# Side-chain choices in a minibinder against glutaredoxin

The starting design is a helical minibinder of 94 residues that rests its third and fourth helices against a glutaredoxin from Pseudomonadota.

Target sequence: MANVTIYSSDYCPFCIRAKQLLTSKSVDFNEINVDGQRERRQEMMEKSGRHTVPQIWIDELHVGGCDELFALEREQKLDALLAK

Starting binder: YLEEIRRLLRELKDSESAFIIIEKLKRIVKAIHGETGNEDHREILDDMMDNLKEIRRGLKRAVRKGDERMIQENIELVRLFAIFLIRLIKKIRQ

A model of the two together, with the target as the first chain:
Amino acid sequence: MANVTIYSSDYCPFCIRAKQLLTSKSVDFNEINVDGQRERRQEMMEKSGRHTVPQIWIDELHVGGCDELFALEREQKLDALLAK
Amino acid sequence: YLEEIRRLLRELKDSESAFIIIEKLKRIVKAIHGETGNEDHREILDDMMDNLKEIRRGLKRAVRKGDERMIQENIELVRLFAIFLIRLIKKIRQ
């Protein structure tokens, strides 16, 4: 199974939505909380080029945020990426 | 603010009430942002304002498409937002 990483916040509804989709696929993901964690937020921004949460990686692939994750699901591409 | 947010949660029933509640939540987020001196809390509130704008846009798209599933998903995002805002306000007041 693929290695999934999510940068998240405890105050972000979209982070919940993204995690619910991943959980529905029986995926264990590594969560990196950025609340009050300036260095973690900077790391996320450097790796993704974006300042918002969530930010999701499947292995080395930067998927993006919640909208991009759900786009993959809508296009029926998410399962194949997760199965690696 | 807590009592008002709790009232808004009880009023949240459909897309029409959700749009109204989003605007009221925006005003509360802005007020708290102006009142807190903690940079970490302000950063979270900035993220929350962005989230609320995105929820509003998603709800508008869902209504335009007549997609009831998307409408309910966005209403749930508003509900979660209000719950998280309550949690943050309690944390700020500790």

The binder's I44, M48, F84, R87 and L88 gather around Y11 in a target loop. Nearby, binder L77, L80, F81 and F84 cover target P13, while binder N51, E54, I55 and L77 meet target F14. Salt bridges link binder E43 and D47 to target R41, and binder E73 to target R17.

All structures and outcomes here are computed predictions, with no experiment behind them. Every substitution is in the binder, and each mutant is compared with the parent, the best design up to that point.

## Polar contacts and the hydrophobic center

Problem: Binder D50, in helix 3, only grazes target H51. What does D50H do?

Solution: The mutant ranks higher and becomes the parent. The histidine rests against target T52, so its ring probably offers this loop a better packing surface than the short carboxylate does.

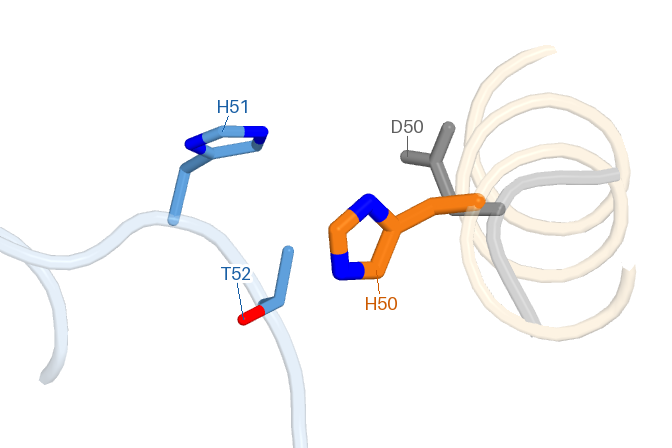
D50H beside target H51 and T52, with the old side chain in gray, the new one in orange and target residues in blue. These views use one predicted model apiece and draw its polar contacts as dashes; some don't hold up in repeat predictions, and the text doesn't count them.

Problem: Binder E43 and E73 pair with target R41 and R17, respectively. How does E43Q+E73I fare?

Solution: Predicted binding is improved, and both substitutions are carried forward. Each new side chain lies against the same arginine as before, without a salt bridge. Packing may be worth more here than charge pairing, though neither substitution can be credited separately.

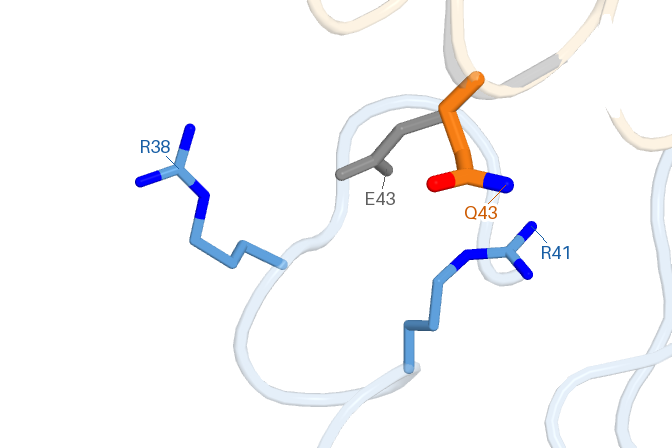
E43Q with target R38 and R41.

Problem: Binder H50 touches target T52, and binder F84 spans target Y11, C12, P13 and I16. What follows from H50Y+F84G?

Solution: This mutant is inferior by the score. The tyrosine still meets target T52, but glycine keeps only a faint contact with target Y11. Losing the phenyl ring is the likely cost, and glycine also tends to destabilize helices, but the pair does not isolate the cause.

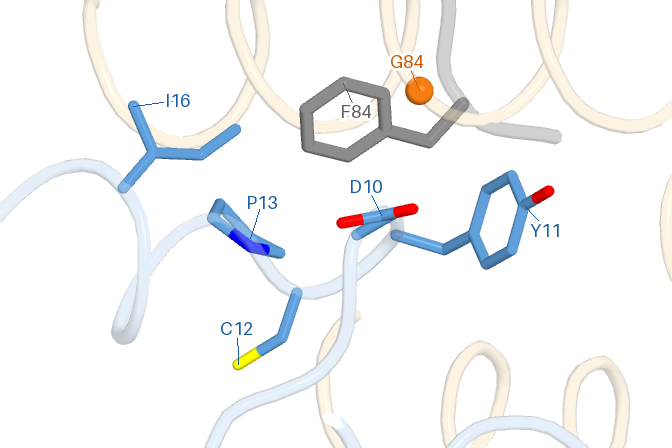
F84G with target D10, Y11, C12, P13 and I16.

Problem: Binder I55 sits against target F14, and binder L88 against target Y11. Where does I55W+L88M rank?

Solution: It ranks far lower. Methionine keeps the contact with target Y11, and tryptophan reaches both target P13 and F14. However, binder N51 loses target F14 and binder F81 loses target P13, suggesting that the large indole disturbs its neighbors. A contribution from L88M cannot be excluded.

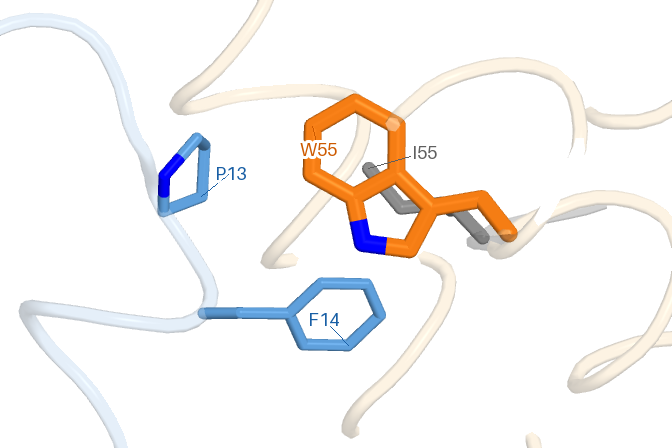
I55W with target P13 and F14.

## Helix 2 and the contact face of helix 3

Problem: Binder I32, in helix 2, has no consistent contact with the target. Does I32V matter?

Solution: Predicted binding is essentially unchanged, so the parent stays. Valine is also out of contact, which probably explains why the shorter side chain is tolerated.

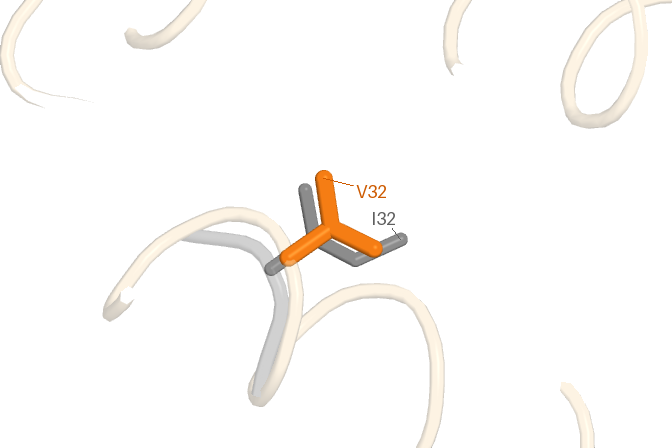
I32V, with no target residue close enough to draw.

Problem: Binder I44 lies against target Y11 and D35. What is the effect of I44E?

Solution: Predicted binding is reduced. Glutamate brings a negative charge close to target D35, and neither it nor binder R87 now packs against target Y11. Repulsion and lost hydrophobic contact probably both contribute.

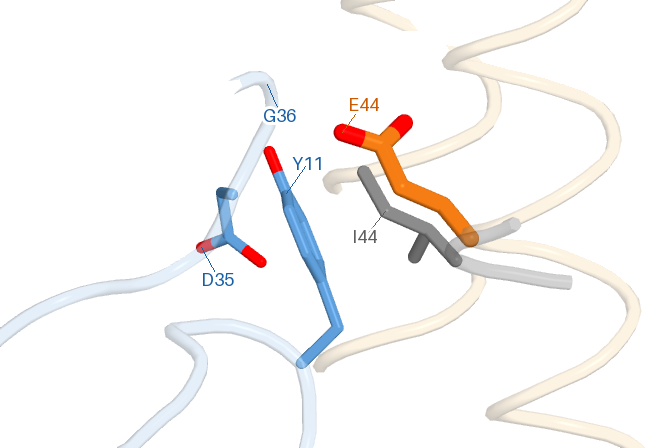
I44E with target Y11, D35 and G36.

Problem: Binder E54 touches target F14 and sits near the like charge of target D67. How does E54Q compare?

Solution: The mutant ranks about level with the parent and is not kept. Glutamine preserves the contact with target F14 while removing the charge, so that repulsion appears to cost little.

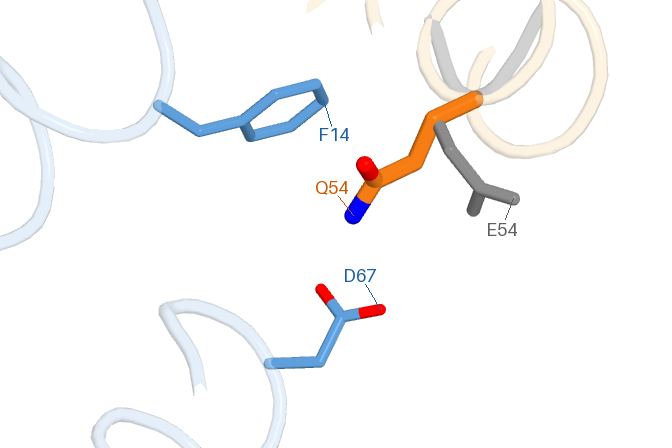
E54Q with target F14 and D67.

Problem: Binder R27, in helix 2, makes no lasting target contact. What happens with R27K?

Solution: The rank hardly moves. Lysine retains the positive charge and likewise stays off the target, presumably leaving the interface as it is.

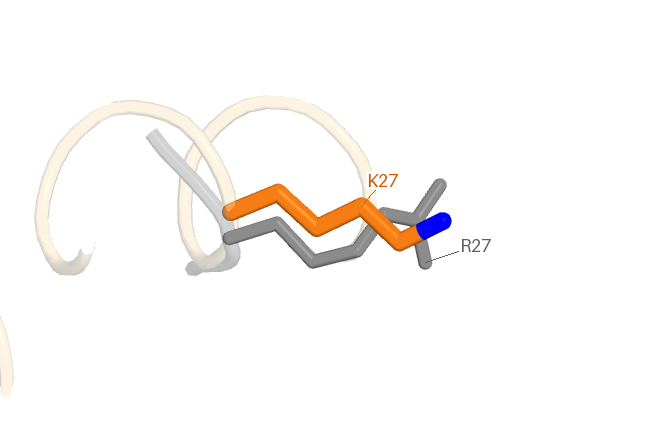
R27K, with no target residue near enough to show.

Problem: Binder Q43 rests against target R41. How does Q43Y perform?

Solution: By the score, it is inferior. Tyrosine meets the same arginine, and although aromatic rings often pair well with that side chain, no benefit appears. The contacts do not explain the drop.

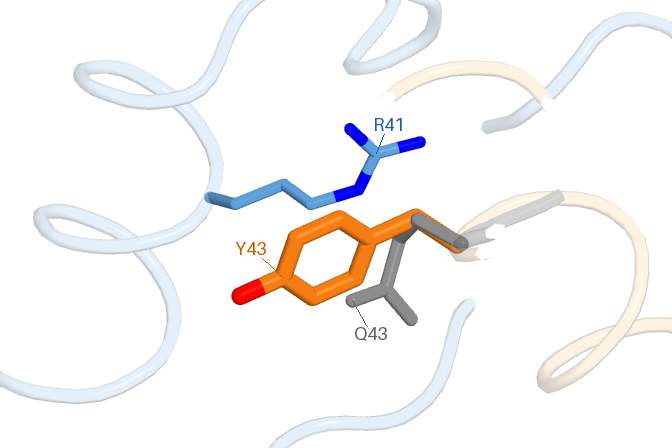
Q43Y with target R41.

Problem: Binder I55 contacts target F14. What does I55Y do on its own?

Solution: Predicted binding is greatly reduced. Tyrosine reaches target P13 as well as F14, but binder M48 loses target Y11 and binder F81 loses target P13. As in the tryptophan mutant, a bulky ring here seems to upset the surrounding packing.

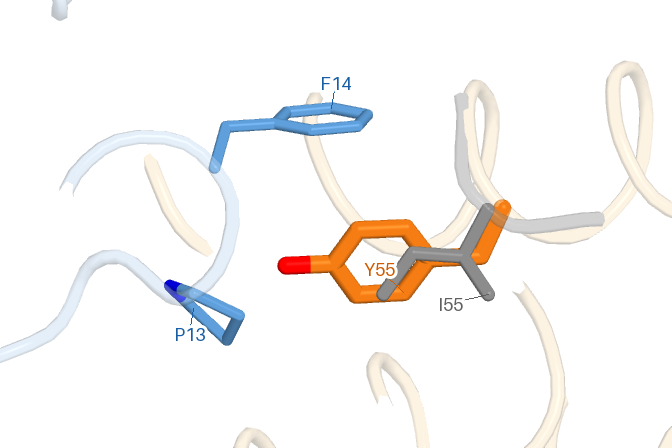
I55Y with target P13 and F14.

Problem: Binder E39, early in helix 3, has no stable partner on the target. What comes of E39P?

Solution: It ranks about the same and is set aside. Proline just brushes target R38. It is probably tolerated because the first turn of a helix does not need the backbone NH that proline lacks.

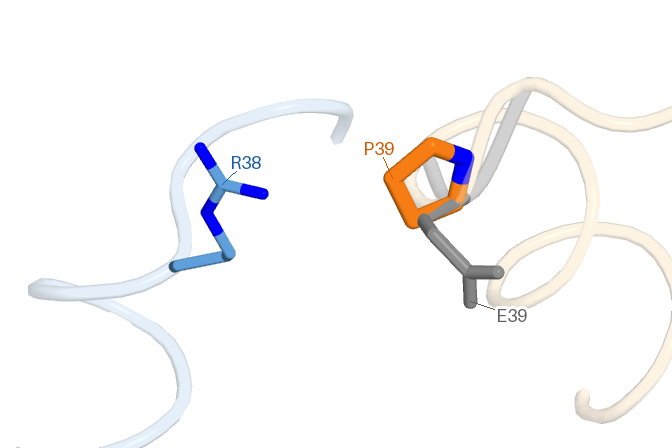
E39P with target R38.

## Around target Y11, P13 and F14

Problem: Binder N51 meets target F14, and binder R87 meets target Y11. How does N51D+R87D rank?

Solution: There is little difference from the parent, which stays. Binder D51 still touches target F14, binder D87 scarcely reaches target Y11, and binder L77 gains a contact with target R17. These changes may be individually minor or may offset each other.

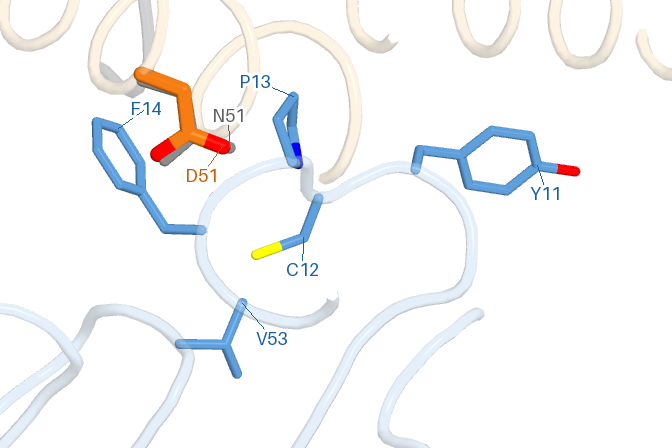
N51D with target Y11, C12, P13, F14 and V53.

Problem: With binder N51 against target F14, what does N51M bring?

Solution: Predicted binding is about unchanged, and asparagine is retained. Methionine touches target C12 as well as F14, but the added contact apparently gives no net benefit.

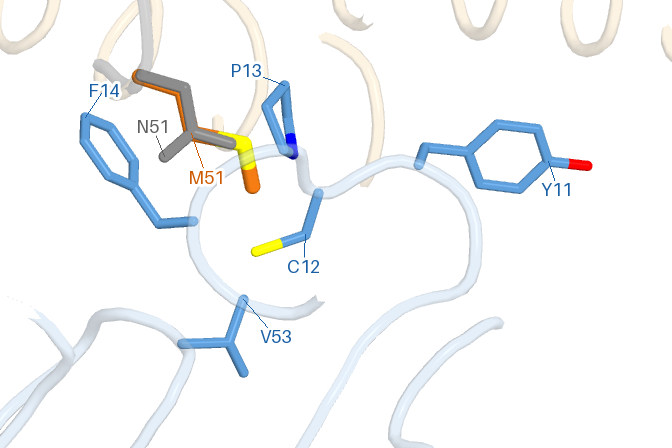
N51M with target Y11, C12, P13, F14 and V53.

Problem: Binder F81, in helix 4, leans on target P13. What is the result of F81Q?

Solution: The mutant is superior by the score and becomes the parent. Glutamine keeps the contact with target P13 and forms a hydrogen bond to the backbone of target Y11. The gain plausibly comes from satisfying a polar backbone group, which a phenyl ring cannot do.

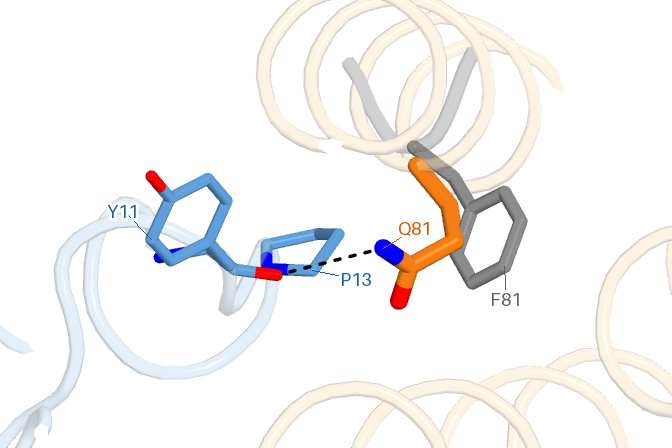
F81Q with target Y11 and P13.

## Helix 3 and the target's charged flanks

Problem: Binder I44 touches target Y11 and D35, while binder D47 forms a salt bridge with target R41. How does I44V+D47I fare?

Solution: It ranks lower. Valine keeps target Y11 but loses target D35, and isoleucine exchanges the salt bridge for contact with target V53. Either loss could matter, as could the fit of these branched side chains in the helix.

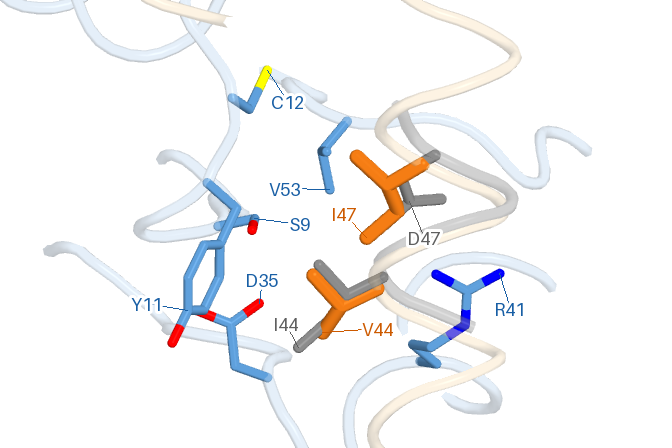
I44V+D47I with target S9, Y11, C12, D35, R41 and V53.

Problem: Binder D47 pairs with target R41. What does D47L alone do?

Solution: Predicted binding stays much the same, so aspartate remains. Leucine also trades the salt bridge for contact with target V53, suggesting that the bridge is replaceable. The previous drop may therefore reflect the shorter valine at binder position 44 or the shape of isoleucine at 47.

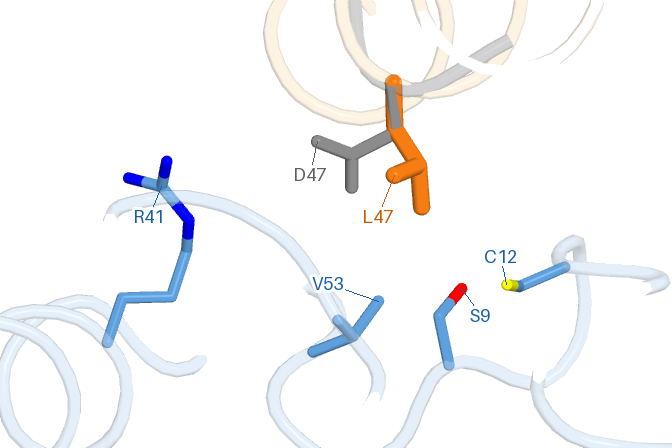
D47L with target S9, C12, R41 and V53.

Problem: Binder Q43 lies along target R41. Where does Q43F stand?

Solution: It ranks lower than the parent. Phenylalanine still touches target R41, so the contacts again offer no explanation. Since tyrosine also ranks lower, the ring seems a likelier cause than the hydroxyl.

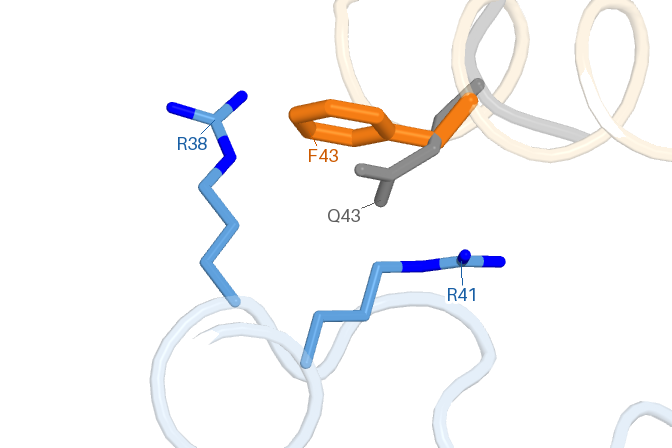
Q43F with target R38 and R41.

Problem: Binder G58, in helix 3, has no regular contact with the target. What does G58K change?

Solution: The score barely distinguishes it from the parent, and it is not adopted. Lysine reaches target F14 and forms a salt bridge with target D67. The cost of ordering and desolvating a flexible, charged side chain may cancel these gains.

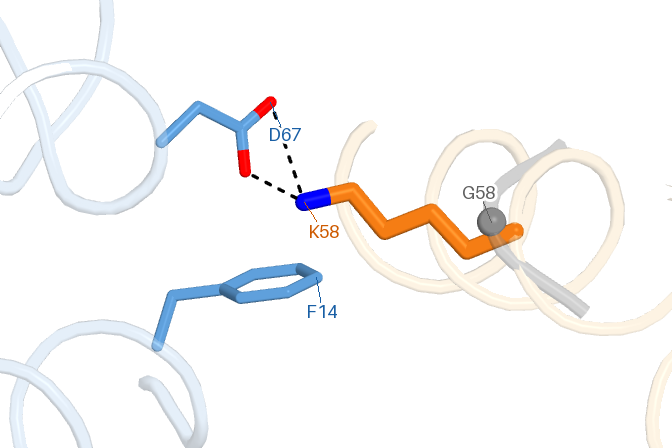
G58K with target F14 and D67.

Problem: Binder G37, in a loop, makes no persistent target contact, and binder E39 skims target R38 in this parent. What about G37S+E39P?

Solution: Predicted binding is effectively unchanged, and the parent stands. Neither new residue holds a contact with the target, consistent with both lying outside the main interface.

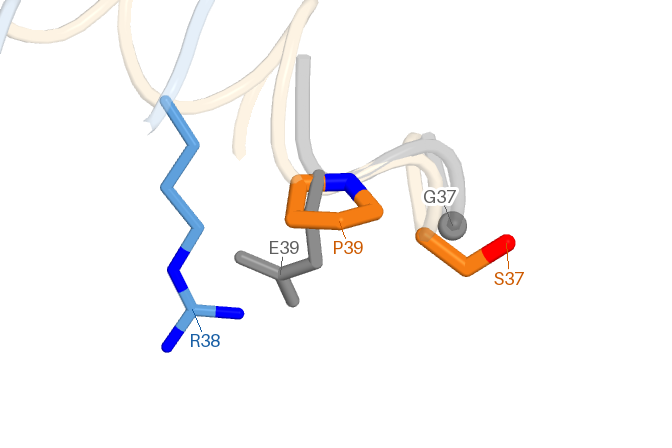
G37S+E39P with target R38.

## The interface as a whole

The best design carries E43Q+D50H+E73I+F81Q. It ranks far higher than the start, and its interface is predicted with confidence.

Final binder: YLEEIRRLLRELKDSESAFIIIEKLKRIVKAIHGETGNEDHRQILDDMMHNLKEIRRGLKRAVRKGDERMIQINIELVRLQAIFLIRLIKKIRQ

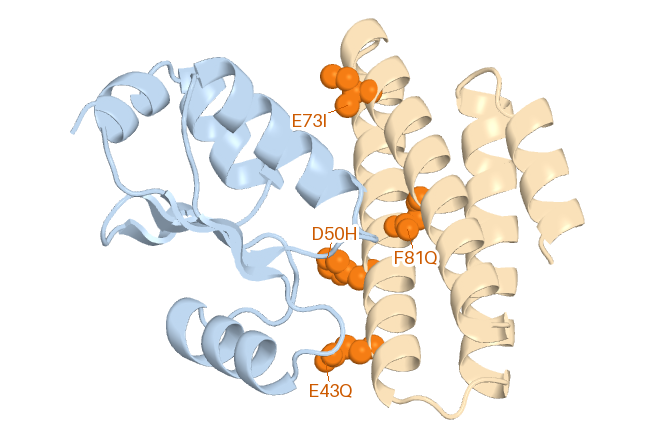
The final complex, with the target in pale blue, the binder in pale orange and side chains that differ from the start as orange spheres.

The predictions favor a binder that covers target Y11, P13 and F14 with closely fitted hydrophobic side chains, notably isoleucine at binder positions 44 and 55 and probably phenylalanine at 84, alongside binder M48, L77, L80 and L88. Within that patch, they prefer glutamine at binder position 81, where it can hydrogen bond to the target backbone. Around it, they favor binder H50 against target T52, and the combination of binder Q43 and I73 against target R41 and R17.

Binder positions 47, 51, 54 and 58 allow some variation, and an extra contact or salt bridge does not necessarily improve predicted binding. The predictions argue against aromatic rings at binder positions 43 and especially 55, against a negative charge at 44 facing target D35, and probably against removing the ring at binder position 84.